# Fitting a nanobody to the helices of an S100 protein

An aspartate sits on one helix of this site, presenting a negative charge just beside a stretch of leucines and isoleucines. The target is protein S100 from the fish Gouania willdenowi, and the binder is a nanobody that approaches it with all three CDR loops. Every structure here is predicted, and every outcome rests on a model's score for the interface, with no experiment to confirm it.

Target sequence: MCDPCQGISETTLAIGLLYKVFHQYAASDDDKEHLSKSEVKTLLTSEIPCLFKDQNDAADQIFSDLDQNGDQKLDFPEFMTLVASLGVIFHEIFHEIEENHNENNEH

Starting nanobody: QVQLQESGGGLVQAGGSLRLSCAASGNILSLFRMGWYRQAPGKEREFVAAIMIIGLARYADSVKGRFTISRDNAKNTVYLQMNSLKPEDTAVYYCASGWGKYWGQGTQVTVSS

Predicted complex (target, then binder):
């Protein structure tokens, strides 16, 4: 008997991709469950260069804010806090893009 | 172009309270993280508090439990509620954004004994 067809929702897929990205960068050293400061900097500049490529101090300040317990490492919950902040920023960016596209189409 | 405008400084007796405000305008990246720094005469500028756009805050040890940073994203404004003020809190307080690239003009806070 076949299982019922189960589609993975876009939300579940997006969360799975975020999990994969976190562990890809955390795996660059011995501690696969945490991101170091250098791994966070690499993650931000490689994955989100449009926001972070020329922002030399951003990774350090973001790392300090997210590392609430001061252990010099970020776990996955702390990484997801960063993702939430990016979501808010990208929400504003997407609205600006959509407004410009609609205005051009009305031309 | 980013503009930051502080307000709310003044003279207050030790044990008193003040609320600083920083109205921000500019590109969306400047809103990701905003913070307060302070500089007393003859000292280097020091970190006081910062808040991410989602509301996660970080404080210097010297102000934890006395100061509260908050933000109103609809108004692009960041606040610093300063309670239980001490003479050692006397400084010019600066609002900052853009990872340290943009700074306000500062507002004087003076705490008398």
């Amino acid at each position: 008997m076949c299982d019922p067809c189960q589609g993975i929702s876009e939300t579940t897929l997006a969360i799975g991709l975020l999990y994969k990205v976190f562990h890809q960068y955390a795996a660059s050293d011995d501690d696969k469950e945490h991101l170091s400061k250098s791994e966070v900097k690499t993650l931000l500049t490689s994955e989100i260069p449009c926001l972070f490529k020329d922002q030399n101090d951003a990774a350090d300040q973001i790392f300090s804010d997210l590392d609430q317990n001061g252990d010099q490492k970020l776990d996955f919950p702390e990484f997801m806090t960063l993702v939430a902040s990016l979501g808010v920023i990208f929400h504003e960016i997407f609205h600006e893009i959509e407004e410009n596209h609609n205005e051009n189409n009305e031309h | 172009q980013v503009q930051l405008q502080e307000s709310g400084g003044g003279l207050v007796q030790a044990g008193g309270s003040l609320r600083l405000s920083c109205a921000a305008s500019g590109n969306i990246l400047s809103l990701f993280r905003m913070g307060w720094y302070r500089q007393a005469p003859g000292k280097e500028r020091e970190f006081v508090a910062a808040i991410m756009i989602i509301g996660l805050a970080r404080y210097a040890d010297s102000v934890k439990g006395r100061f509260t940073i908050s933000r109103d994203n609809a108004k692009n404004t960041v606040y610093l509620q300063m309670n239980s003020l001490k003479p050692e809190d006397t400084a010019v307080y600066y609002c900052a954004s853009g990872w340290g690239k943009y700074w306000g003009q500062g507002t004087q806070v003076t705490v008398s004994s």

Numbering runs sequentially along each chain, without an antibody scheme. The aspartate is target D65, and at the start it forms salt bridges with binder R33 and R58. Binder F32 lies among target I62, S85, L86 and I89, while binder W99 covers part of the stretch from target Q55 to I62. Each design is made from, and compared with, the best one so far, called the incumbent.

## CDR1 and the surface around target Q61

The first design combines S30L and F32I in CDR1, and it is superior by the score. Serine 30 has no lasting contact, whereas leucine rests against target A58 and Q61 and hydrogen-bonds to Q61 through the backbone. Isoleucine 32 keeps the phenylalanine's contacts with target I62, S85 and I89 but gives up L86.

The pose shifts as well. Binder N27 gains a hydrogen bond to target Q55, and binder L29 reaches target F52 and Q55. Binder R33 loses its hold on Q61 and its salt bridge to D65. Better nonpolar packing may outweigh those losses, though neither substitution can be credited alone. Both carry forward.

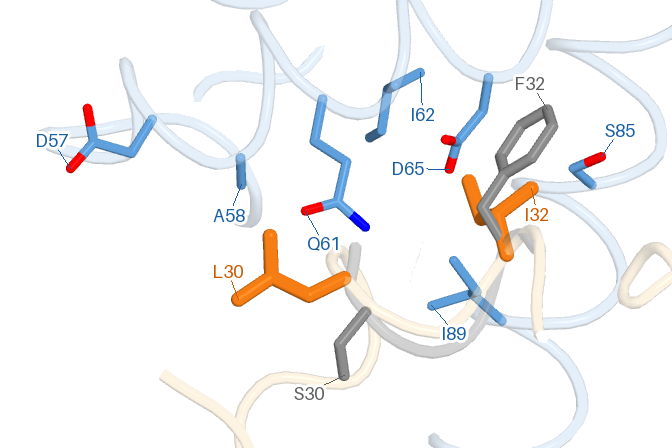
S30L and F32I near target A58, Q61, I62, S85 and I89, with the old binder laid onto the new pose, old side chains gray, new ones orange and target residues blue. Only one of the repeated predictions is pictured each time, with dashes for its possible hydrogen bonds; only those that persist from model to model count as bonds in the text.

G98T, in CDR3, is far inferior. The glycine only grazes target Q61 and D65, and with threonine the model cannot place the nanobody reliably. A side chain that branches next to the backbone may crowd this spot or prevent a loop shape that glycine allows.

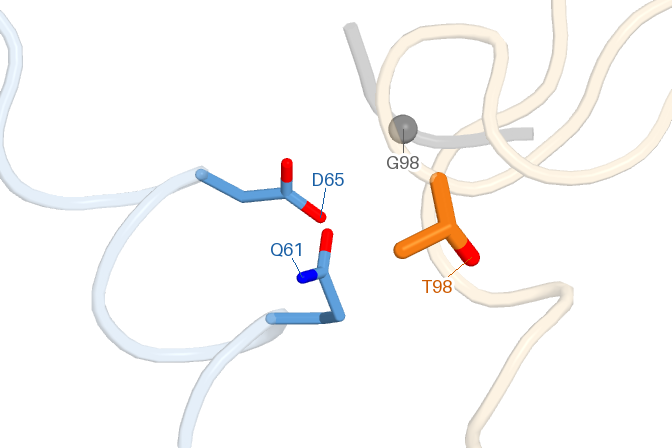
G98T beside target Q61 and D65.

Pairing L30Q with I32T drops the design well below the incumbent by the score. The leucine's contacts with target A58 and Q61 and the isoleucine's with I62, S85 and I89 give way to an uncertain docking. Both replacements are more polar, which plausibly suits this largely nonpolar surface poorly.

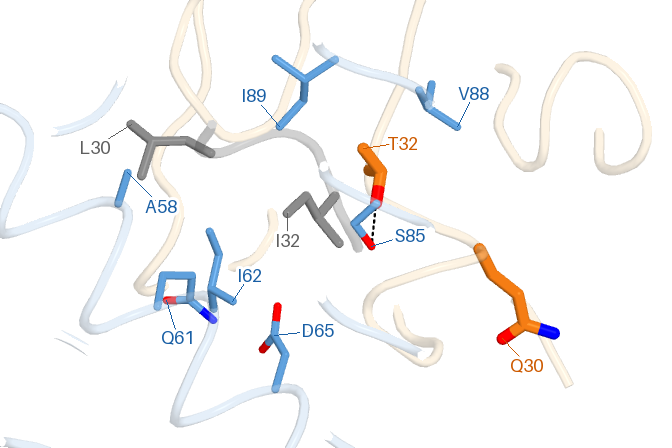
L30Q and I32T near target A58, Q61, I62, S85 and I89.

## CDR2, CDR3 and the helices they face

I54V, G98S and W99H together leave the score about level. Valine 54 touches target A84 and S85 just as isoleucine does. Serine 98 turns glycine's faint contacts into packing with target Q61 and a hydrogen bond to D65. Histidine 99 does what tryptophan does in this pose, lying against target S64 and hydrogen-bonding to its backbone. The effects may each be small or may cancel, and the incumbent stays.

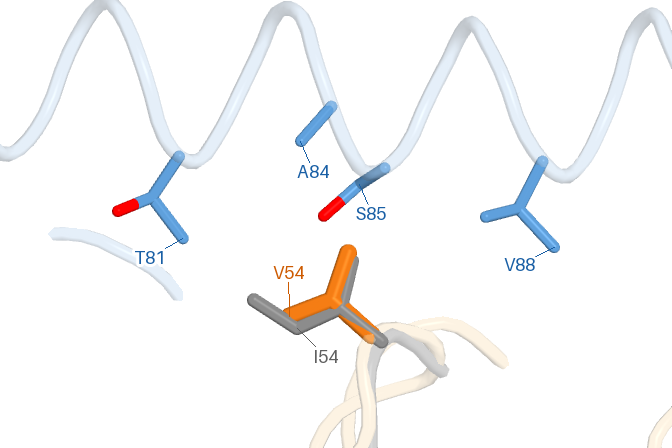
I54V beside target T81, A84, S85 and V88.

With I53S, in CDR2, the design is inferior by a wide margin. The isoleucine lies against target S85 and V88, and the serine version yields no dependable arrangement of the two proteins. Serine is probably too small and polar to cover the valine, which suggests that this nonpolar contact helps anchor the loop.

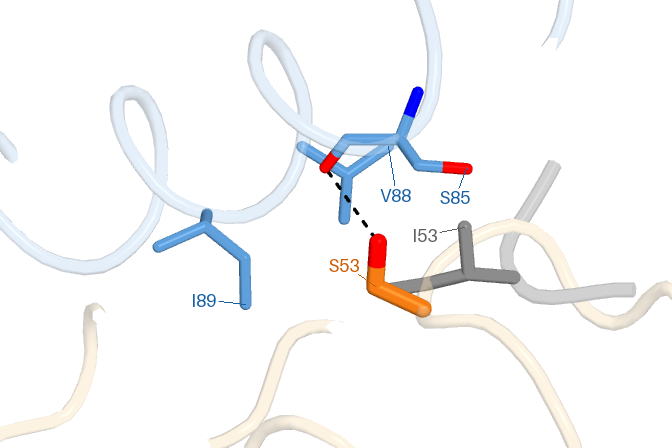
I53S beside target S85, V88 and I89.

## From target Q55 to S64

The combination of N27D, L29V and K101S is also far inferior by the score. In the incumbent, binder N27 hydrogen-bonds to target Q55, binder L29 nestles among L51, F52, Q55, A58 and I62, and binder K101 brushes D57 and Q61. The variant has no convincing pose. Valine may be too short for that pocket, and trading a positive charge for a negative one may sit badly with an acidic target, but these causes cannot be separated.

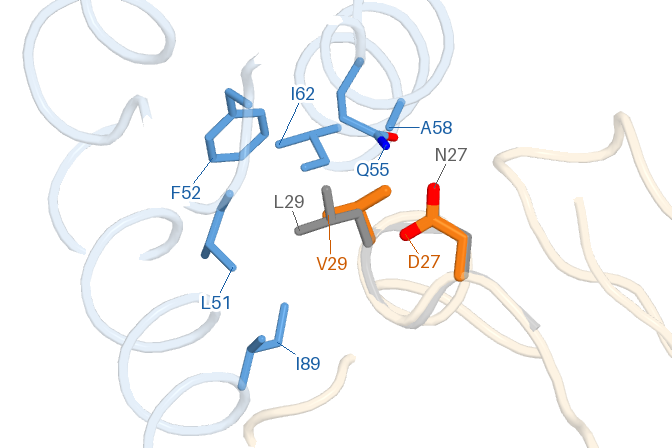
N27D and L29V near target L51, F52, Q55, A58 and I62, with the variant laid onto the earlier design's pose.

L30R alone brings a steep fall in the score. Leucine fits against target A58 and Q61, while arginine leaves the model unsure where the nanobody belongs. Even with the acidic target D57 nearby, the position seems to favor a compact hydrocarbon over a long, charged side chain.

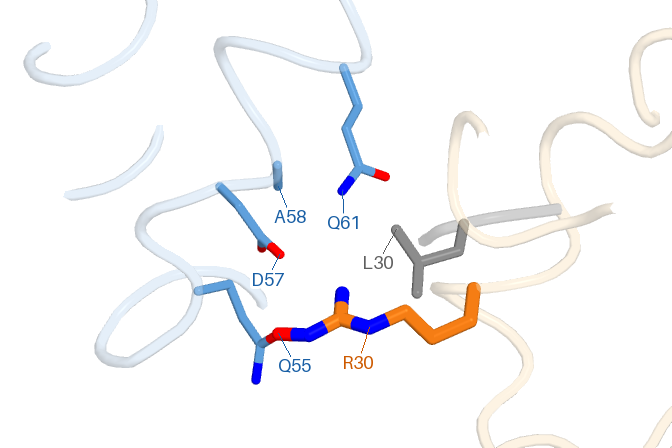
L30R near target Q55, D57, A58 and Q61.

Made by itself, W99H is superior and becomes the incumbent. Both rings lie against target S64 and hydrogen-bond to its backbone, so the contacts do not explain the gain. Perhaps the smaller, more polar histidine is easier to accommodate here. The earlier level result now suggests that I54V, G98S or their combination offsets its benefit in that design.

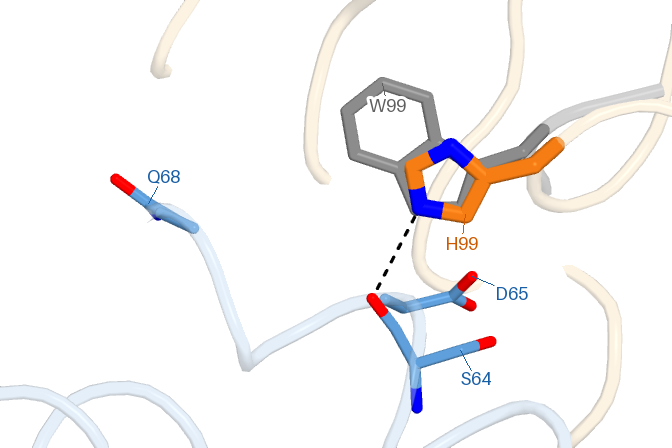
W99H beside target S64, D65 and Q68.

## Along the helix bearing target Q61 and D65

L30S, R33D and K101S make a design that is markedly inferior. Serine 30 only skims target A58 and Q61, without the leucine's packing or backbone hydrogen bond. Aspartate 33 touches target D65 as the arginine does, but now two negative charges sit together. Serine 101 makes firmer contact with Q61 than lysine does.

Elsewhere, binder M52 gains target T81, binder H99 trades packing with S64 for D65, and binder S97 loses a hydrogen bond to Q61. Lost nonpolar contact and charge repulsion are both plausible causes.

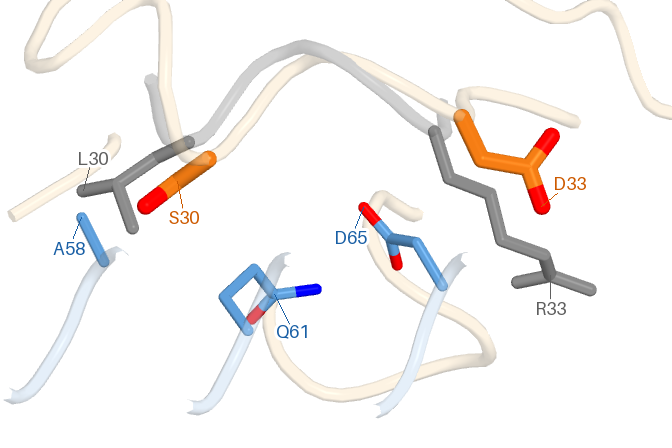
L30S and R33D near target A58, Q61 and D65.

The score puts S97K with Y102T below the incumbent. Lysine 97 keeps the serine's hydrogen bond to target Q61, while threonine 102 loses the tyrosine's slight contact with it. Binder L29 gains target I89, but binder L30 loses its backbone hydrogen bond and binder H99 its packing with S64. The cost may come from this resettling of the loops.

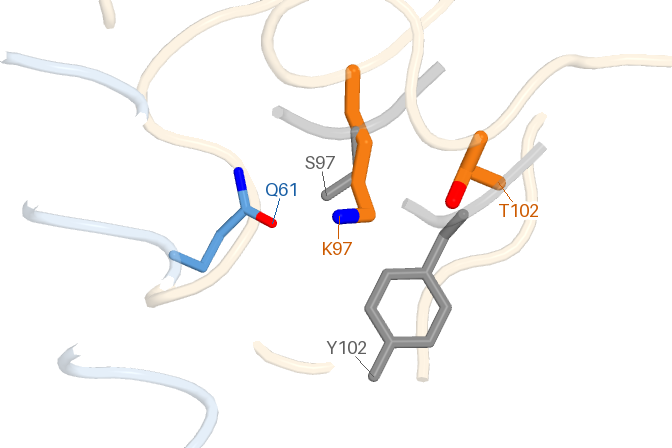
S97K and Y102T beside target Q61.

A design with I54E, G98L and Y102L proves far inferior, and its placement is unreliable. Glutamate puts a charge where isoleucine meets the small, uncharged target residues A84 and S85. Leucine 98 adds bulk where glycine just reaches target Q61 and D65, and leucine 102 replaces a tyrosine only lightly engaged with Q61. The first two look the likelier problems, although none is isolated.

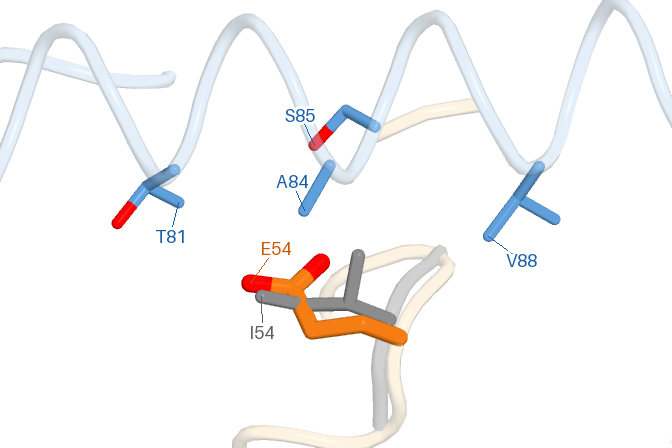
I54E near target T81, A84, S85 and V88, with the variant laid onto the earlier design's pose.

## The acidic residues, target E96 and D65

I28R, G98S and K101Y together are superior by the score. Arginine 28 keeps the isoleucine's contact with target I89 and adds a salt bridge to E96. Its shape suits the spot, with a hydrocarbon stem for the nonpolar residue and a charged tip for the acid. Serine 98 hydrogen-bonds to target D65, and tyrosine 101 settles against Q61, which lysine only brushes.

Binder L30 and S97 lose their hydrogen bonds to Q61, an apparently affordable price. All three substitutions enter the incumbent, with their separate shares unresolved by this comparison.

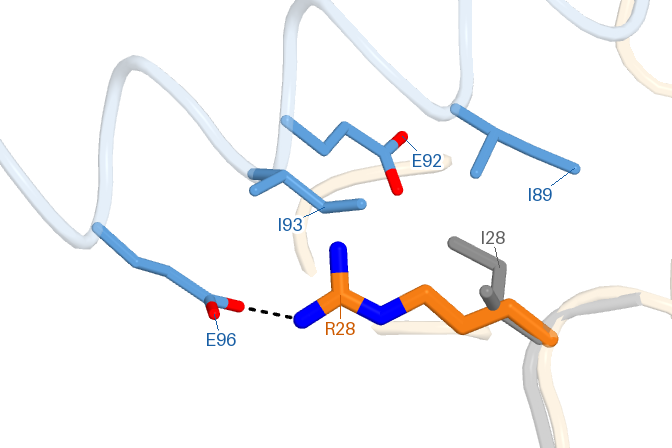
I28R beside target I89, E92, I93 and E96.

Reversing a charge with R33E gives an inferior design. Either side chain touches target D65, but glutamate brings a like charge close to it. Binder S98 gains contact with Q61, and binder H99 swaps its hydrogen bond to the S64 backbone for a hydrogen bond and packing with D65. Repulsion is a reasonable explanation, and it fits the earlier design containing R33D. Arginine seems preferable here even without a salt bridge.

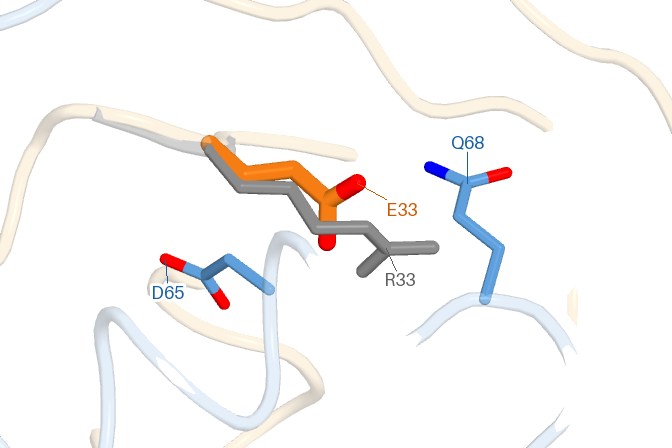
R33E beside target D65 and Q68.

## Target I62 and its neighbors

I32H with M52R ranks far beneath the incumbent, and the model finds no trustworthy fit. Histidine brings a polar ring to the place where isoleucine meets target I62, S85 and I89. Arginine replaces a methionine in loose contact with target D65, L66, T81 and S85. Polarity at 32 or a poorly accommodated charge at 52 could each be responsible.

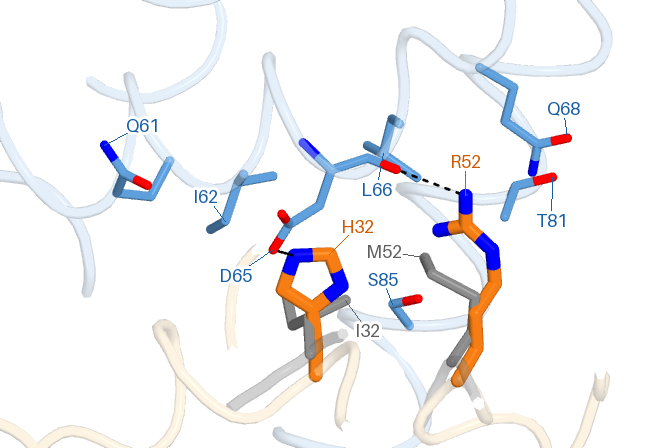
I32H and M52R near target I62, D65, L66, T81 and S85.

The reversion Y101K is inferior by the score, showing that tyrosine contributes in the incumbent. Both residues contact target Q61, so the contacts alone do not distinguish them. A flat ring may offer the glutamine a steadier surface than a flexible lysine does.

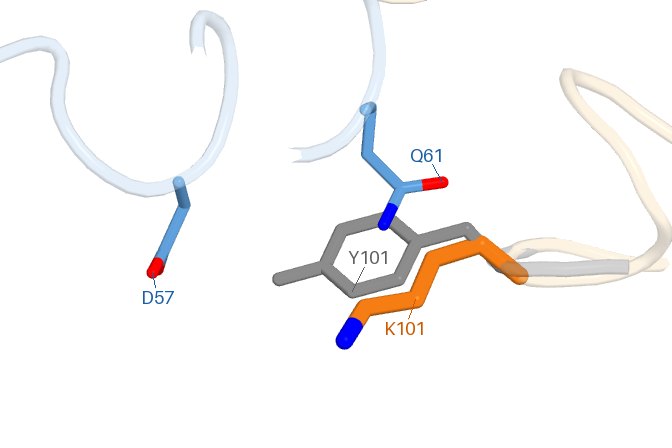
Y101K beside target D57 and Q61.

L29M, too, scores as inferior. Methionine retains the leucine's contacts with target L51, F52, Q55 and A58 but loses I62. Being hydrophobic is apparently not enough in this pocket, where leucine's forked end seems to reach more of the lining.

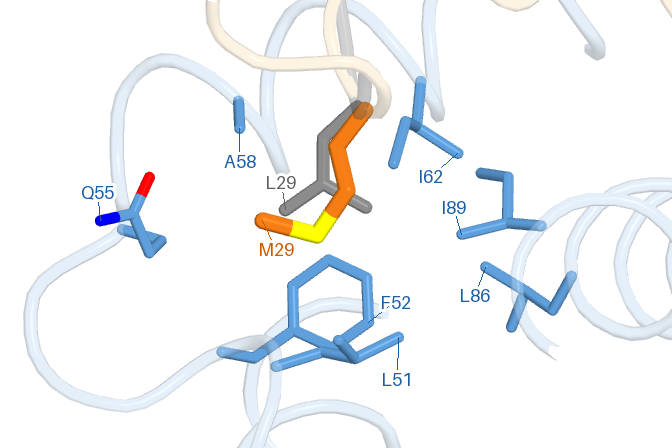
L29M among target L51, F52, Q55, A58 and I62.

## Target I89, A58 and Q61

Combining R28Y, S98H and Y101V produces a greatly inferior design whose pose is unresolved. Tyrosine 28 cannot reproduce the arginine's salt bridge to target E96, histidine 98 is much larger than the serine that hydrogen-bonds to D65, and valine 101 lacks the ring that rests on Q61. Any of these could contribute.

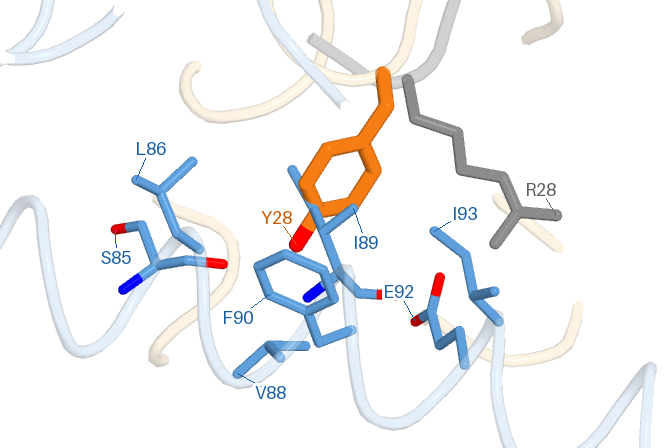
R28Y near target V88, I89, E92 and I93, with the variant laid onto the earlier design's pose.

L30P falls far short of the incumbent by the score. Proline loses the leucine's contact with target A58 and hardly reaches Q61. Binder L29 also lets go of target Q55, and binder H99 stops packing with S64. A short ring that restricts the backbone probably both reduces coverage and disturbs CDR1.

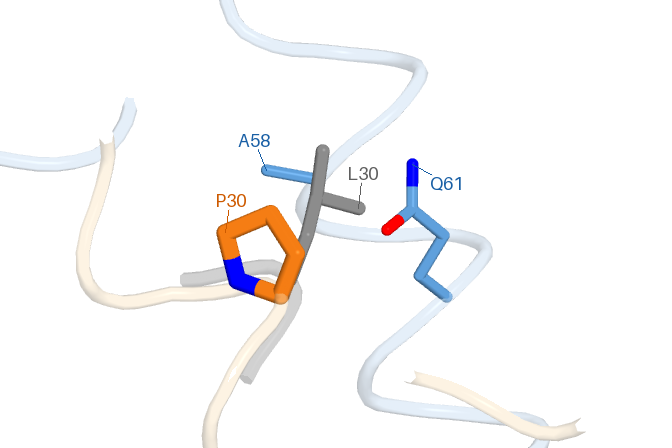
L30P beside target A58 and Q61.

## The whole interface

The best design carries I28R, S30L, F32I, G98S, W99H and K101Y. It is far superior to the starting nanobody by the score, and its interface is predicted with confidence.

Final nanobody: QVQLQESGGGLVQAGGSLRLSCAASGNRLLLIRMGWYRQAPGKEREFVAAIMIIGLARYADSVKGRFTISRDNAKNTVYLQMNSLKPEDTAVYYCASSHGYYWGQGTQVTVSS

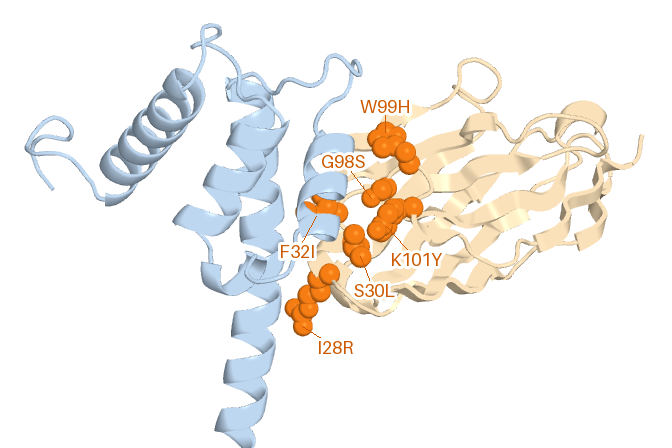
The final complex, with the target pale blue, the binder pale orange and the side chains that differ from the start shown as orange spheres.

The predictions favor a nonpolar core supplied by CDR1 and CDR2. Leucine at binder position 29 fills the pocket around target L51, F52 and I62, and leucine at 30 covers A58 and Q61. Isoleucines at 32, 53 and 54 span target I62 and the helix from A84 to I89. Single substitutions support the choices at 29, 30 and 53, while the evidence for 32 and 54 comes from combinations.

Around that core, the favored binder offers asparagine 27 to target Q55, arginine 28 to I89 and E96, and arginine 33 and serine 98 to D65, although 27, 28 and the serine are never varied alone. Histidine at 99 suits target S64, and tyrosine at 101 suits Q61. The modelled results argue against polar or shortened side chains in the core, arginine or proline at 30, a negative charge facing D65, and anything larger than serine at 98.